# Mutating a nanobody against a clan AA aspartic protease

The surface this nanobody covers on its target, a clan AA aspartic protease from Sphingomonadales, is built from strands, short helices and loops. The strands and helices supply many hydrophobic side chains, while one loop presents an aspartate, an asparagine and exposed backbone.

The target sequence: MKRAIVILSALVTSTGCEQLPGGANRTVEYRPTESGTVDHALCLLGFTAVPMREVSTGHHLAEATINGQTASFVIDTGANVSVIDNAYAERFGLEPSADVLSRLGARSIAGAGKAQQASIDTFVIGPVTIRQETIVSADLGQMLSALGQATNSDVAGIIGQDVLTEHRAVIDVSRSMLHLIAEDTDPAPVPAVQCSAESNV

The starting nanobody: QVQLVESGGGLVQPGGSLRLSCAASGSIAMFNILGWYRQAPGEQRESVASMIFRAPNEYADSVKGRFTISRDNAKNTVALQMNSLKPEDTAVYYCHAFLRLLEFKRNYWGQGTQVTVSS

Predicted structure:
């Protein structure tokens, strides 16, 4: 059995919940100390909880910070990779990947080709550092714009299987909670005291 | 907008080989299916070979063992190696990509490249 150390029992402040305009009226409290709950079981296994919000369209959004800039992202288990909308690439300061730049003929070979993979310096979901050094950018059309209007928020992209698999995501749809492990290792028990002190807020 | 551009078609004798290439204007990592279709005159377009996310490659029965699909993520290209070509392989070959993001589903097609197998 490989062990994972809980990096953070995330103290996600209540202010994050207030920043979800147009969301559901359901208030879901993170309960890592309550025996018999998913929150408790996952906390004991070293998962960090990240709140999502379910919006009126049925989508689940989580906030992520890329290169110091925060925006909302749709959690999509059906997407192969995480994708940033090209409309947000400059705002996040994305640069073409070094691999792409080192191939001097790539621009001329692809004709009007765009840099579709970009380097990122930092990528954080809640308190969890995401172990991705590049990200795909693409023109996602009006789909994300329409969702942003419906939620009155900046929806900048999609979190897909590359992130979700690497961080062993558990998606609790009914409670709008995303559970992540900081490292791609088997879950391992943590001392129960780590799940008790910060959950009473 | 994703653009797909095929190359490598041409005239070849029976038993010969060709290598088709498809260059994408964007990252091919995001596509759920990458593949090749072909259409002979007067016929419907048919699937030839597909690379499917987290699944084995699939081939039409008529090309199994002769054709091999491959990809190069660094160059954003998909290739079809065609060996032991037959006159029945004469067709326009199309690069295909399928994208699913949330409820958004989109098929992308190249303009096609002609393959002619004839003596």
């Amino acid at each position: 059995m490989k062990r994972a150390i809980v990096i953070l029992s995330a103290l996600v402040t209540s202010t994050g919940c207030e920043q979800l305009p147009g969301g559901a009226n359901r208030t879901v409290e993170y309960r890592p100390t309550e025996s018999g709950t998913v929150d408790h079981a996952l906390c004991l296994l070293g998962f960090t909880a990240v709140p999502m919000r379910e919006v009126s369209t049925g989508h689940h959004l989580a906030e992520a910070t890329i290169n110091g800039q925060t925006a909302s992202f749709v959690i999509d288990t059906g997407a192969n990779v995480s994708v940033i909308d090209n409309a947000y690439a400059e705002r996040f300061g994305l640069e073409p990947s070094a691999d792409v730049l080192s191939r001097l003929g790539a621009r001329s070979i692809a004709g009007a080709g765009k840099a579709q993979q970009a380097s990122i310096d930092t990528f954080v979901i809640g308190p969890v550092t995401i172990r991705q050094e590049t990200i795909v950018s693409a023109d996602l059309g009006q789909m994300l714009s329409a969702l942003g209007q419906a939620t009155n928020s900046d929806v900048a992209g999609i979190i897909g299987q590359d992130v979700l698999t690497e961080h062993r995501a558990v998606i609790d749809v009914s409670r709008s909670m995303l559970h992540l492990i900081a490292e791609d290792t088997d879950p391992a028990p943590v001392p129960a005291v780590q799940c008790s002190a910060e959950s009473n807020v | 907008q994703v653009q797909l551009v095929e190359s490598g078609g041409g005239l070849v004798q029976p038993g010969g080989s060709l290598r088709l290439s498809c260059a994408a204007s964007g990252s091919i990592a995001m596509f759920n299916i990458l593949g090749w279709y072909r259409q002979a005159p007067g016929e419907q377009r048919e699937s030839v070979a597909s690379m499917i996310f987290r699944a084995p490659n699939e081939y039409a029965d008529s090309v199994k063992g002769r054709f091999t699909i491959s990809r190069d993520n660094a160059k954003n290209t998909v290739a079809l190696q065609m060996n032991s070509l037959k006159p029945e392989d004469t067709a326009v070959y199309y690069c295909h990509a399928f994208l699913r993001l949330l409820e958004f589903k989109r098929n992308y097609w190249g303009q096609g490249t002609q393959v002619t197998v004839s003596s």

All structures and binding outcomes here are computed predictions, with nothing measured in an experiment. Each mutant is made from the reference, meaning the best design so far, and compared with it. Numbering runs sequentially along each chain rather than following an antibody scheme. Mutations are always in the nanobody, whose binding loops are CDR1, CDR2 and CDR3.

## F53→Y

F53 in CDR2 rests against target N80. Does F53→Y compromise predicted binding?

Result: No, it matches the reference. Tyrosine adds a hydrogen bond to the N80 backbone and touches target Q161, but nanobody R54 loses its bond to target T165. These changes may cancel, and F53 stays.

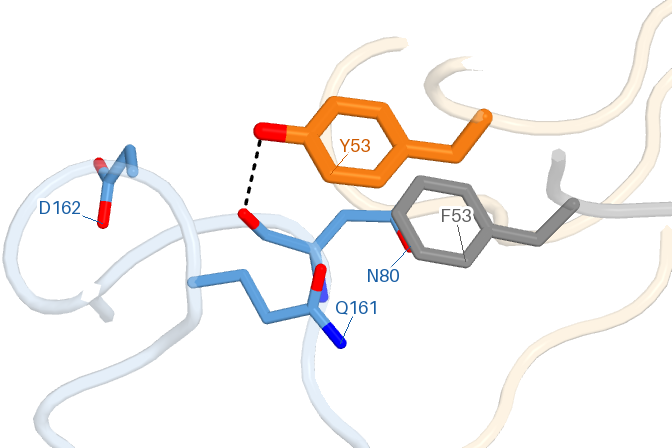
F53→Y, with the old side chain in gray, the new one in orange, and target N80, Q161 and D162 in blue. Each close-up shows one of several predicted models, with close polar atoms joined by dashes; the text follows the consensus of the predictions, so the two can differ.

## L102→R

L102 in CDR3 nestles against target V74, D76 and I158, and its backbone hydrogen-bonds to D76. If we make L102→R, do we lose affinity?

Result: Yes, predicted affinity falls sharply. The mutant cannot be placed reliably on the target. Burying a charge among hydrophobic residues is probably too costly, even with D76 nearby.

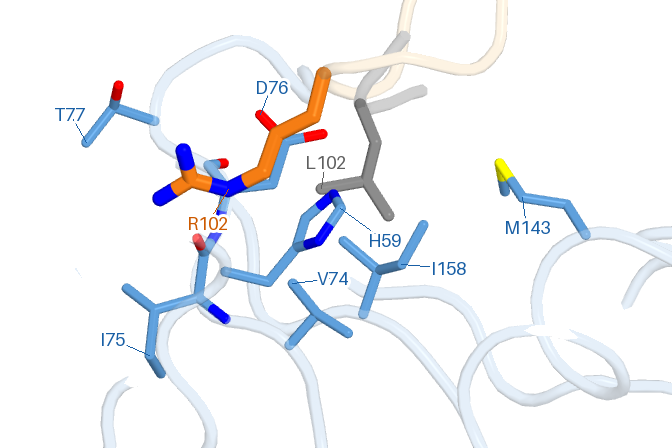
L102→R laid onto the reference's pose, near target V74, D76 and I158.

## R54→Q

R54 in CDR2 hydrogen-bonds to target T165. Is the R54→Q mutant an improvement over the reference?

Result: No, it is predicted to be on par. Glutamine only grazes target Q161 and T165, suggesting that the original bond contributes little here.

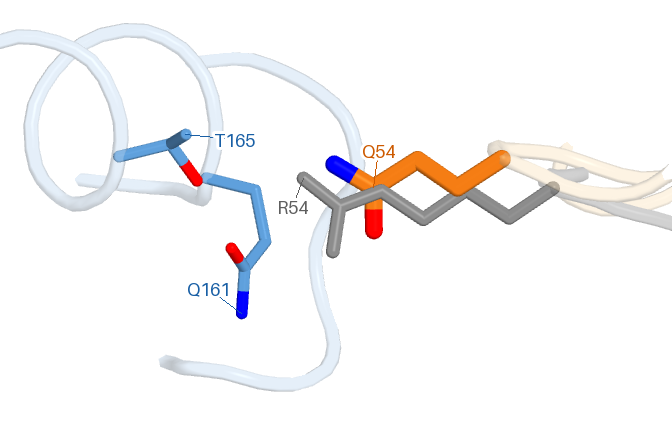
R54→Q beside target Q161 and T165.

## R54→Y

The reference still has R54 bonded to target T165. Does an aromatic replacement, R54→Y, compromise binding?

Result: No, modelled binding is about the same. Tyrosine lies against target Q161, perhaps making up for the lost bond. R54 stays.

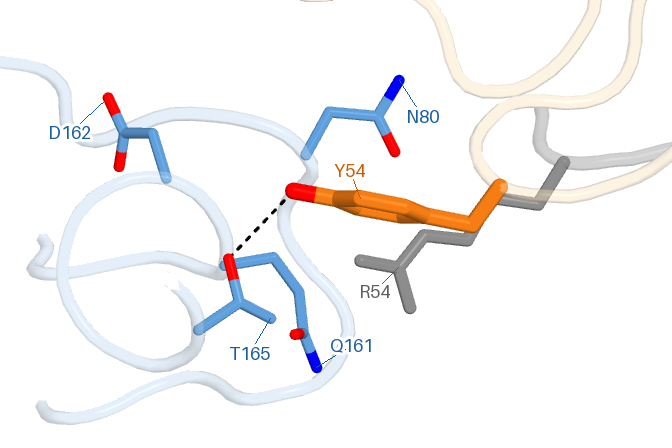
R54→Y with target N80, Q161 and T165.

## L102→V

Nanobody L102 fills the space beside target V74, D76 and I158. If we shorten it with L102→V, do we lose affinity?

Result: No, predicted affinity is kept. The nanobody shifts, and valine meets target H59, V74 and I158 while retaining the backbone bond to D76. A smaller hydrophobic residue seems sufficient, but leucine stays.

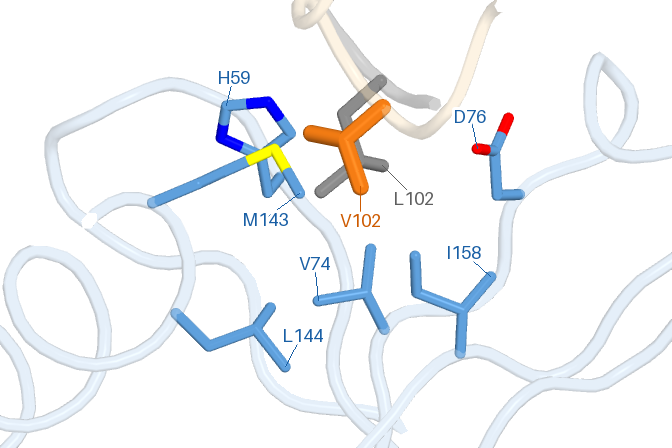
L102→V among target H59, V74, D76 and I158.

## A29→Q

A29 in CDR1 hydrogen-bonds through its backbone to target N80. Is the A29→Q mutant an improvement?

Result: Yes, a predicted improvement, and it becomes the reference. Glutamine reaches target V81, and nanobody R54 gains a hydrogen bond to target Q161. Either contact could contribute.

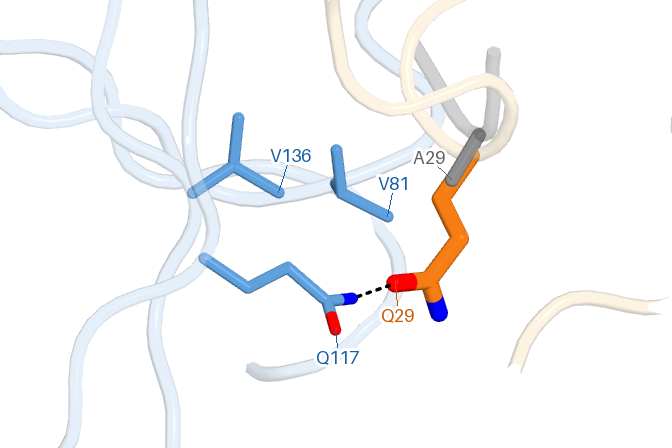
A29→Q near target V81, Q117 and V136.

## G26→W

G26 in CDR1 has no side chain and only brushes target A115. Does the bulky G26→W mutation compromise binding?

Result: No, predicted binding improves, and W26 is carried forward. Tryptophan spreads over target A138, D139, L140 and M143. Covering this largely hydrophobic patch probably outweighs a lost backbone hydrogen bond from nanobody A74 to target R103.

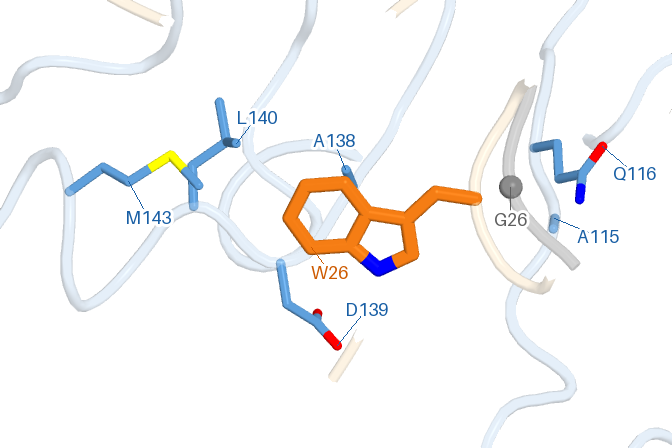
G26→W with target A138, D139, L140 and M143.

## S27→N

Next door in CDR1, S27 touches target V136. If we make S27→N, do we lose affinity?

Result: No, we gain predicted affinity, and N27 joins W26 and Q29 in the reference. Asparagine keeps the V136 contact and hydrogen-bonds to target Q117, while N76 in the nanobody framework meets target K114. The amide's longer reach plausibly helps.

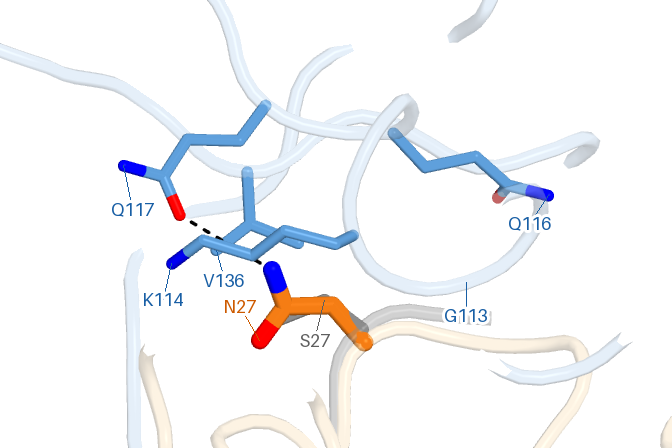
S27→N beside target K114, Q117 and V136.

## Q29→A

In the current reference, nanobody Q29 makes a backbone hydrogen bond to target N80. Is reverting it with Q29→A an improvement?

Result: No, the prediction puts it on par. Alanine makes the same bond, so the glutamine side chain appears dispensable once W26 and N27 are present. Q29 is retained.

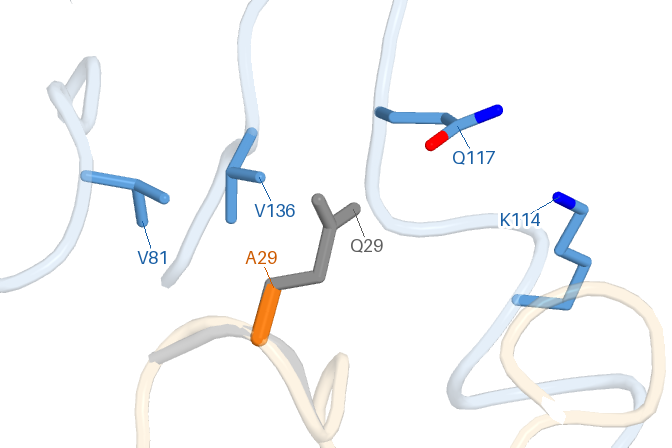
Q29→A near target V81, Q117 and V136.

## L102→P

Nanobody L102 combines contact with target V74 and I158 with a backbone bond to target D76. Does L102→P compromise binding?

Result: Yes, it compromises predicted binding. Proline touches target H59, V74 and I158, but the D76 bond disappears, as do the bonds from nanobody N27 to target Q117 and nanobody R54 to target T165. Proline has no backbone NH to donate, a likely source of the trouble.

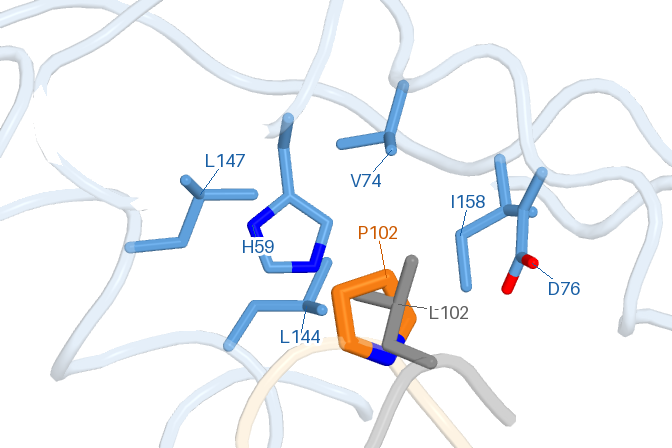
L102→P among target H59, V74, D76 and I158.

## L101→R

L101 in CDR3 sits against target M143 and I158. If we make L101→R, do we lose affinity?

Result: Yes, computed affinity drops steeply. No dependable bound arrangement emerges, so the new contacts are unknown. These nonpolar neighbors probably cannot compensate for stripping water from arginine's charge.

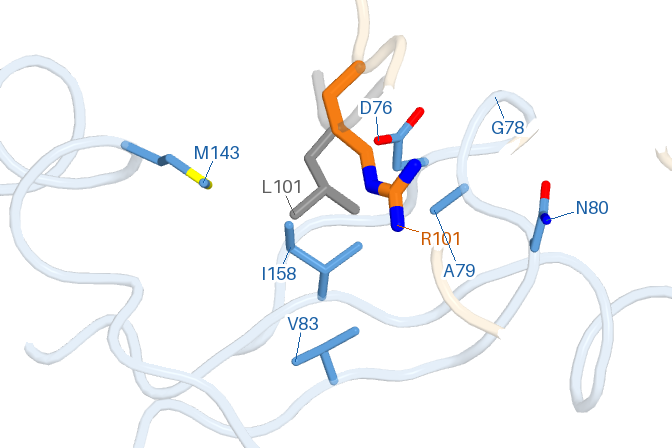
L101→R laid onto the reference's pose, near target V83, M143 and I158.

## M30→S

M30 in CDR1 lies across the target's strand residues V83, V136 and A138. Is the M30→S mutant an improvement?

Result: No, it is a large step backward in predicted binding. Serine scarcely reaches target N80, V81 and V136. Nanobody R54 also lets go of target T165, and nanobody N76 of target K114. Methionine's long hydrophobic side chain may therefore help seat the wider interface.

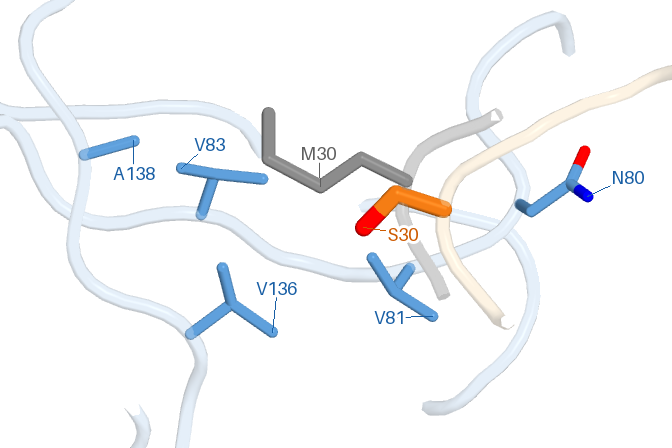
M30→S with target V83, V136 and A138.

## E103→D

E103 in CDR3 hydrogen-bonds to target H59. Does E103→D compromise binding?

Result: No, it is expected to match the reference. The shorter aspartate keeps the charge but hardly contacts H59, suggesting that the bond is not essential. E103 stays.

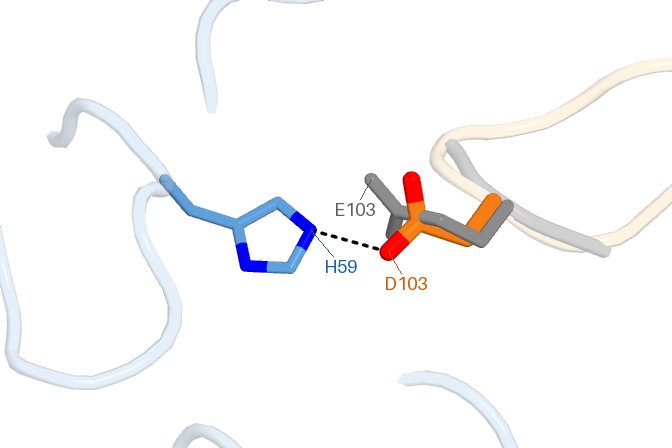
E103→D beside target H59.

## R54→K

Nanobody R54 now hydrogen-bonds to target Q161 and T165 and also leans on T165. If we make R54→K, do we lose affinity?

Result: No, modelled affinity holds. Lysine bonds to the same partners, probably because it too is a long, flexible donor. The reference keeps arginine.

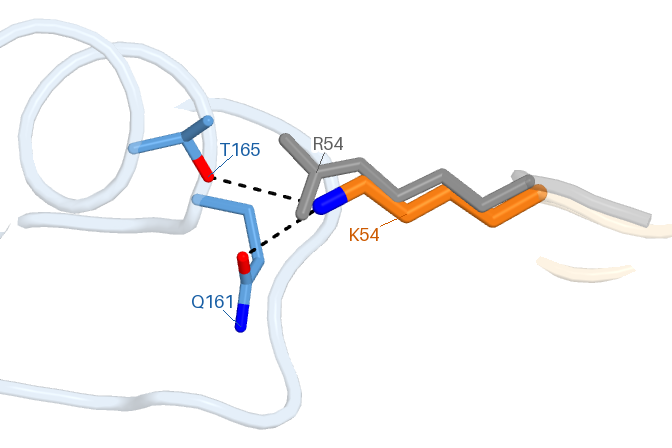
R54→K with target Q161 and T165.

## L102→Y

Nanobody L102 still contacts target V74, D76 and I158. Is the larger L102→Y mutant an improvement?

Result: No, it comes out level in the prediction. Tyrosine keeps the backbone bond to D76 and contacts target H59, V74, M143, L144 and L147. However, nanobody N27 and E103 lose their bonds to target Q117 and H59, respectively, which may offset the broader packing. Leucine stays.

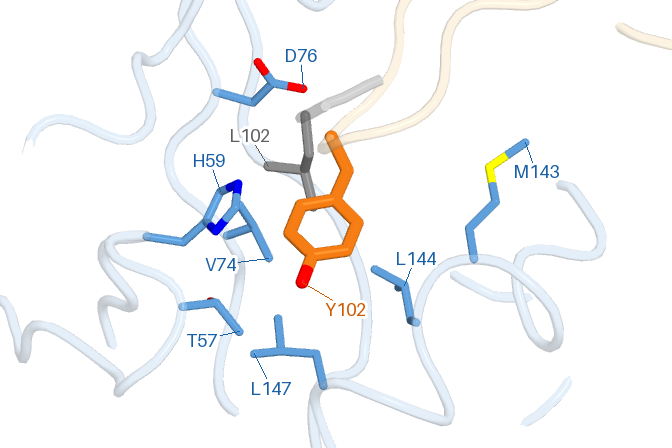
L102→Y among target H59, V74, M143, L144 and L147.

## W26→F

Nanobody W26 covers target A138 and M143. Does the smaller ring of W26→F compromise binding?

Result: Yes, predicted binding weakens. Phenylalanine touches the same residues, but the nanobody shifts. Its framework residues V5 and A23 lose contact with target I109 and A110, respectively, and its N27 loses the bond to target Q117. Tryptophan's bulk may hold an orientation that supports these contacts.

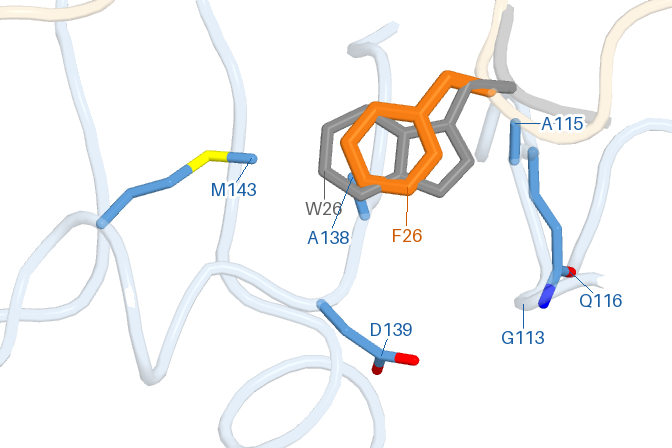
W26→F near target A138 and M143.

## R54→Y with the mutated CDR1

R54→Y was neutral in the starting nanobody, where R54 bonded only to target T165. Now R54 engages target Q161 too. If we repeat the mutation, do we lose affinity?

Result: Yes, predicted affinity falls. Tyrosine bonds to the backbone of target N80 and rests on Q161, but arginine's bonds are gone and nanobody F53 loses its Q161 contact. New contacts from nanobody W26 and N27 to target Q116 apparently do not compensate. There may simply be more to lose in this background.

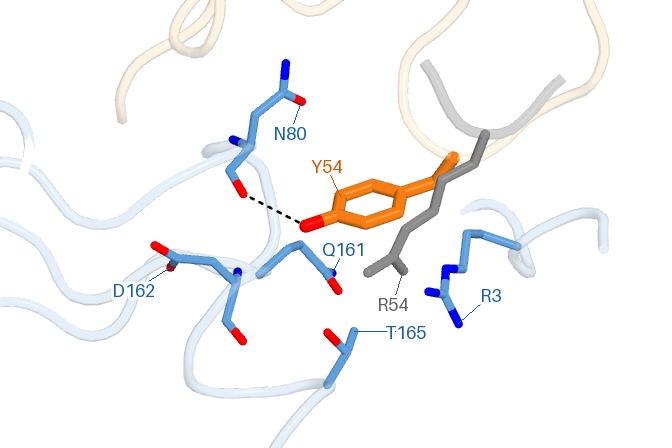
R54→Y beside target N80, Q161 and T165.

## The final design: G26→W, S27→N and A29→Q

The best design carries these three CDR1 mutations. It is predicted to bind far better than the starting nanobody, with a confidently modelled interface.

Its sequence: QVQLVESGGGLVQPGGSLRLSCAASWNIQMFNILGWYRQAPGEQRESVASMIFRAPNEYADSVKGRFTISRDNAKNTVALQMNSLKPEDTAVYYCHAFLRLLEFKRNYWGQGTQVTVSS

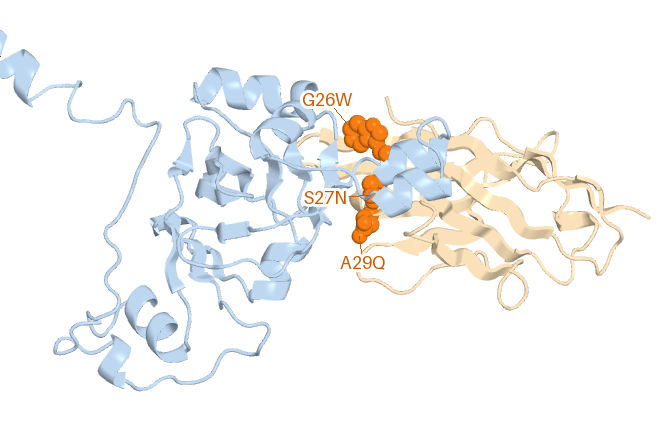
The final complex, with the target in pale blue, the nanobody in pale orange and the mutated side chains as orange spheres.

## What this target wants from a binder

The predictions favor hydrophobic coverage from CDR1 and CDR3. In the nanobody, tryptophan at 26 outperforms glycine and phenylalanine over target A138 and M143, methionine at 30 spans the target's strands, and leucine at 101 meets target M143 and I158. Nanobody position 102 accepts leucine, valine or tyrosine, each offering nonpolar surface while preserving the backbone bond to target D76.

Around these contacts, CDR1 hydrogen-bonds to target N80, and the predictions favor asparagine at nanobody position 27, within reach of target Q117. With the final CDR1, nanobody position 54 does better with arginine or lysine than with tyrosine. Its positions 29 and 103 tolerate alanine and aspartate, respectively.

The nanobody changes most disfavored by the predictions are arginine at 101 or 102 and serine at 30, with a smaller but clear penalty for proline at 102.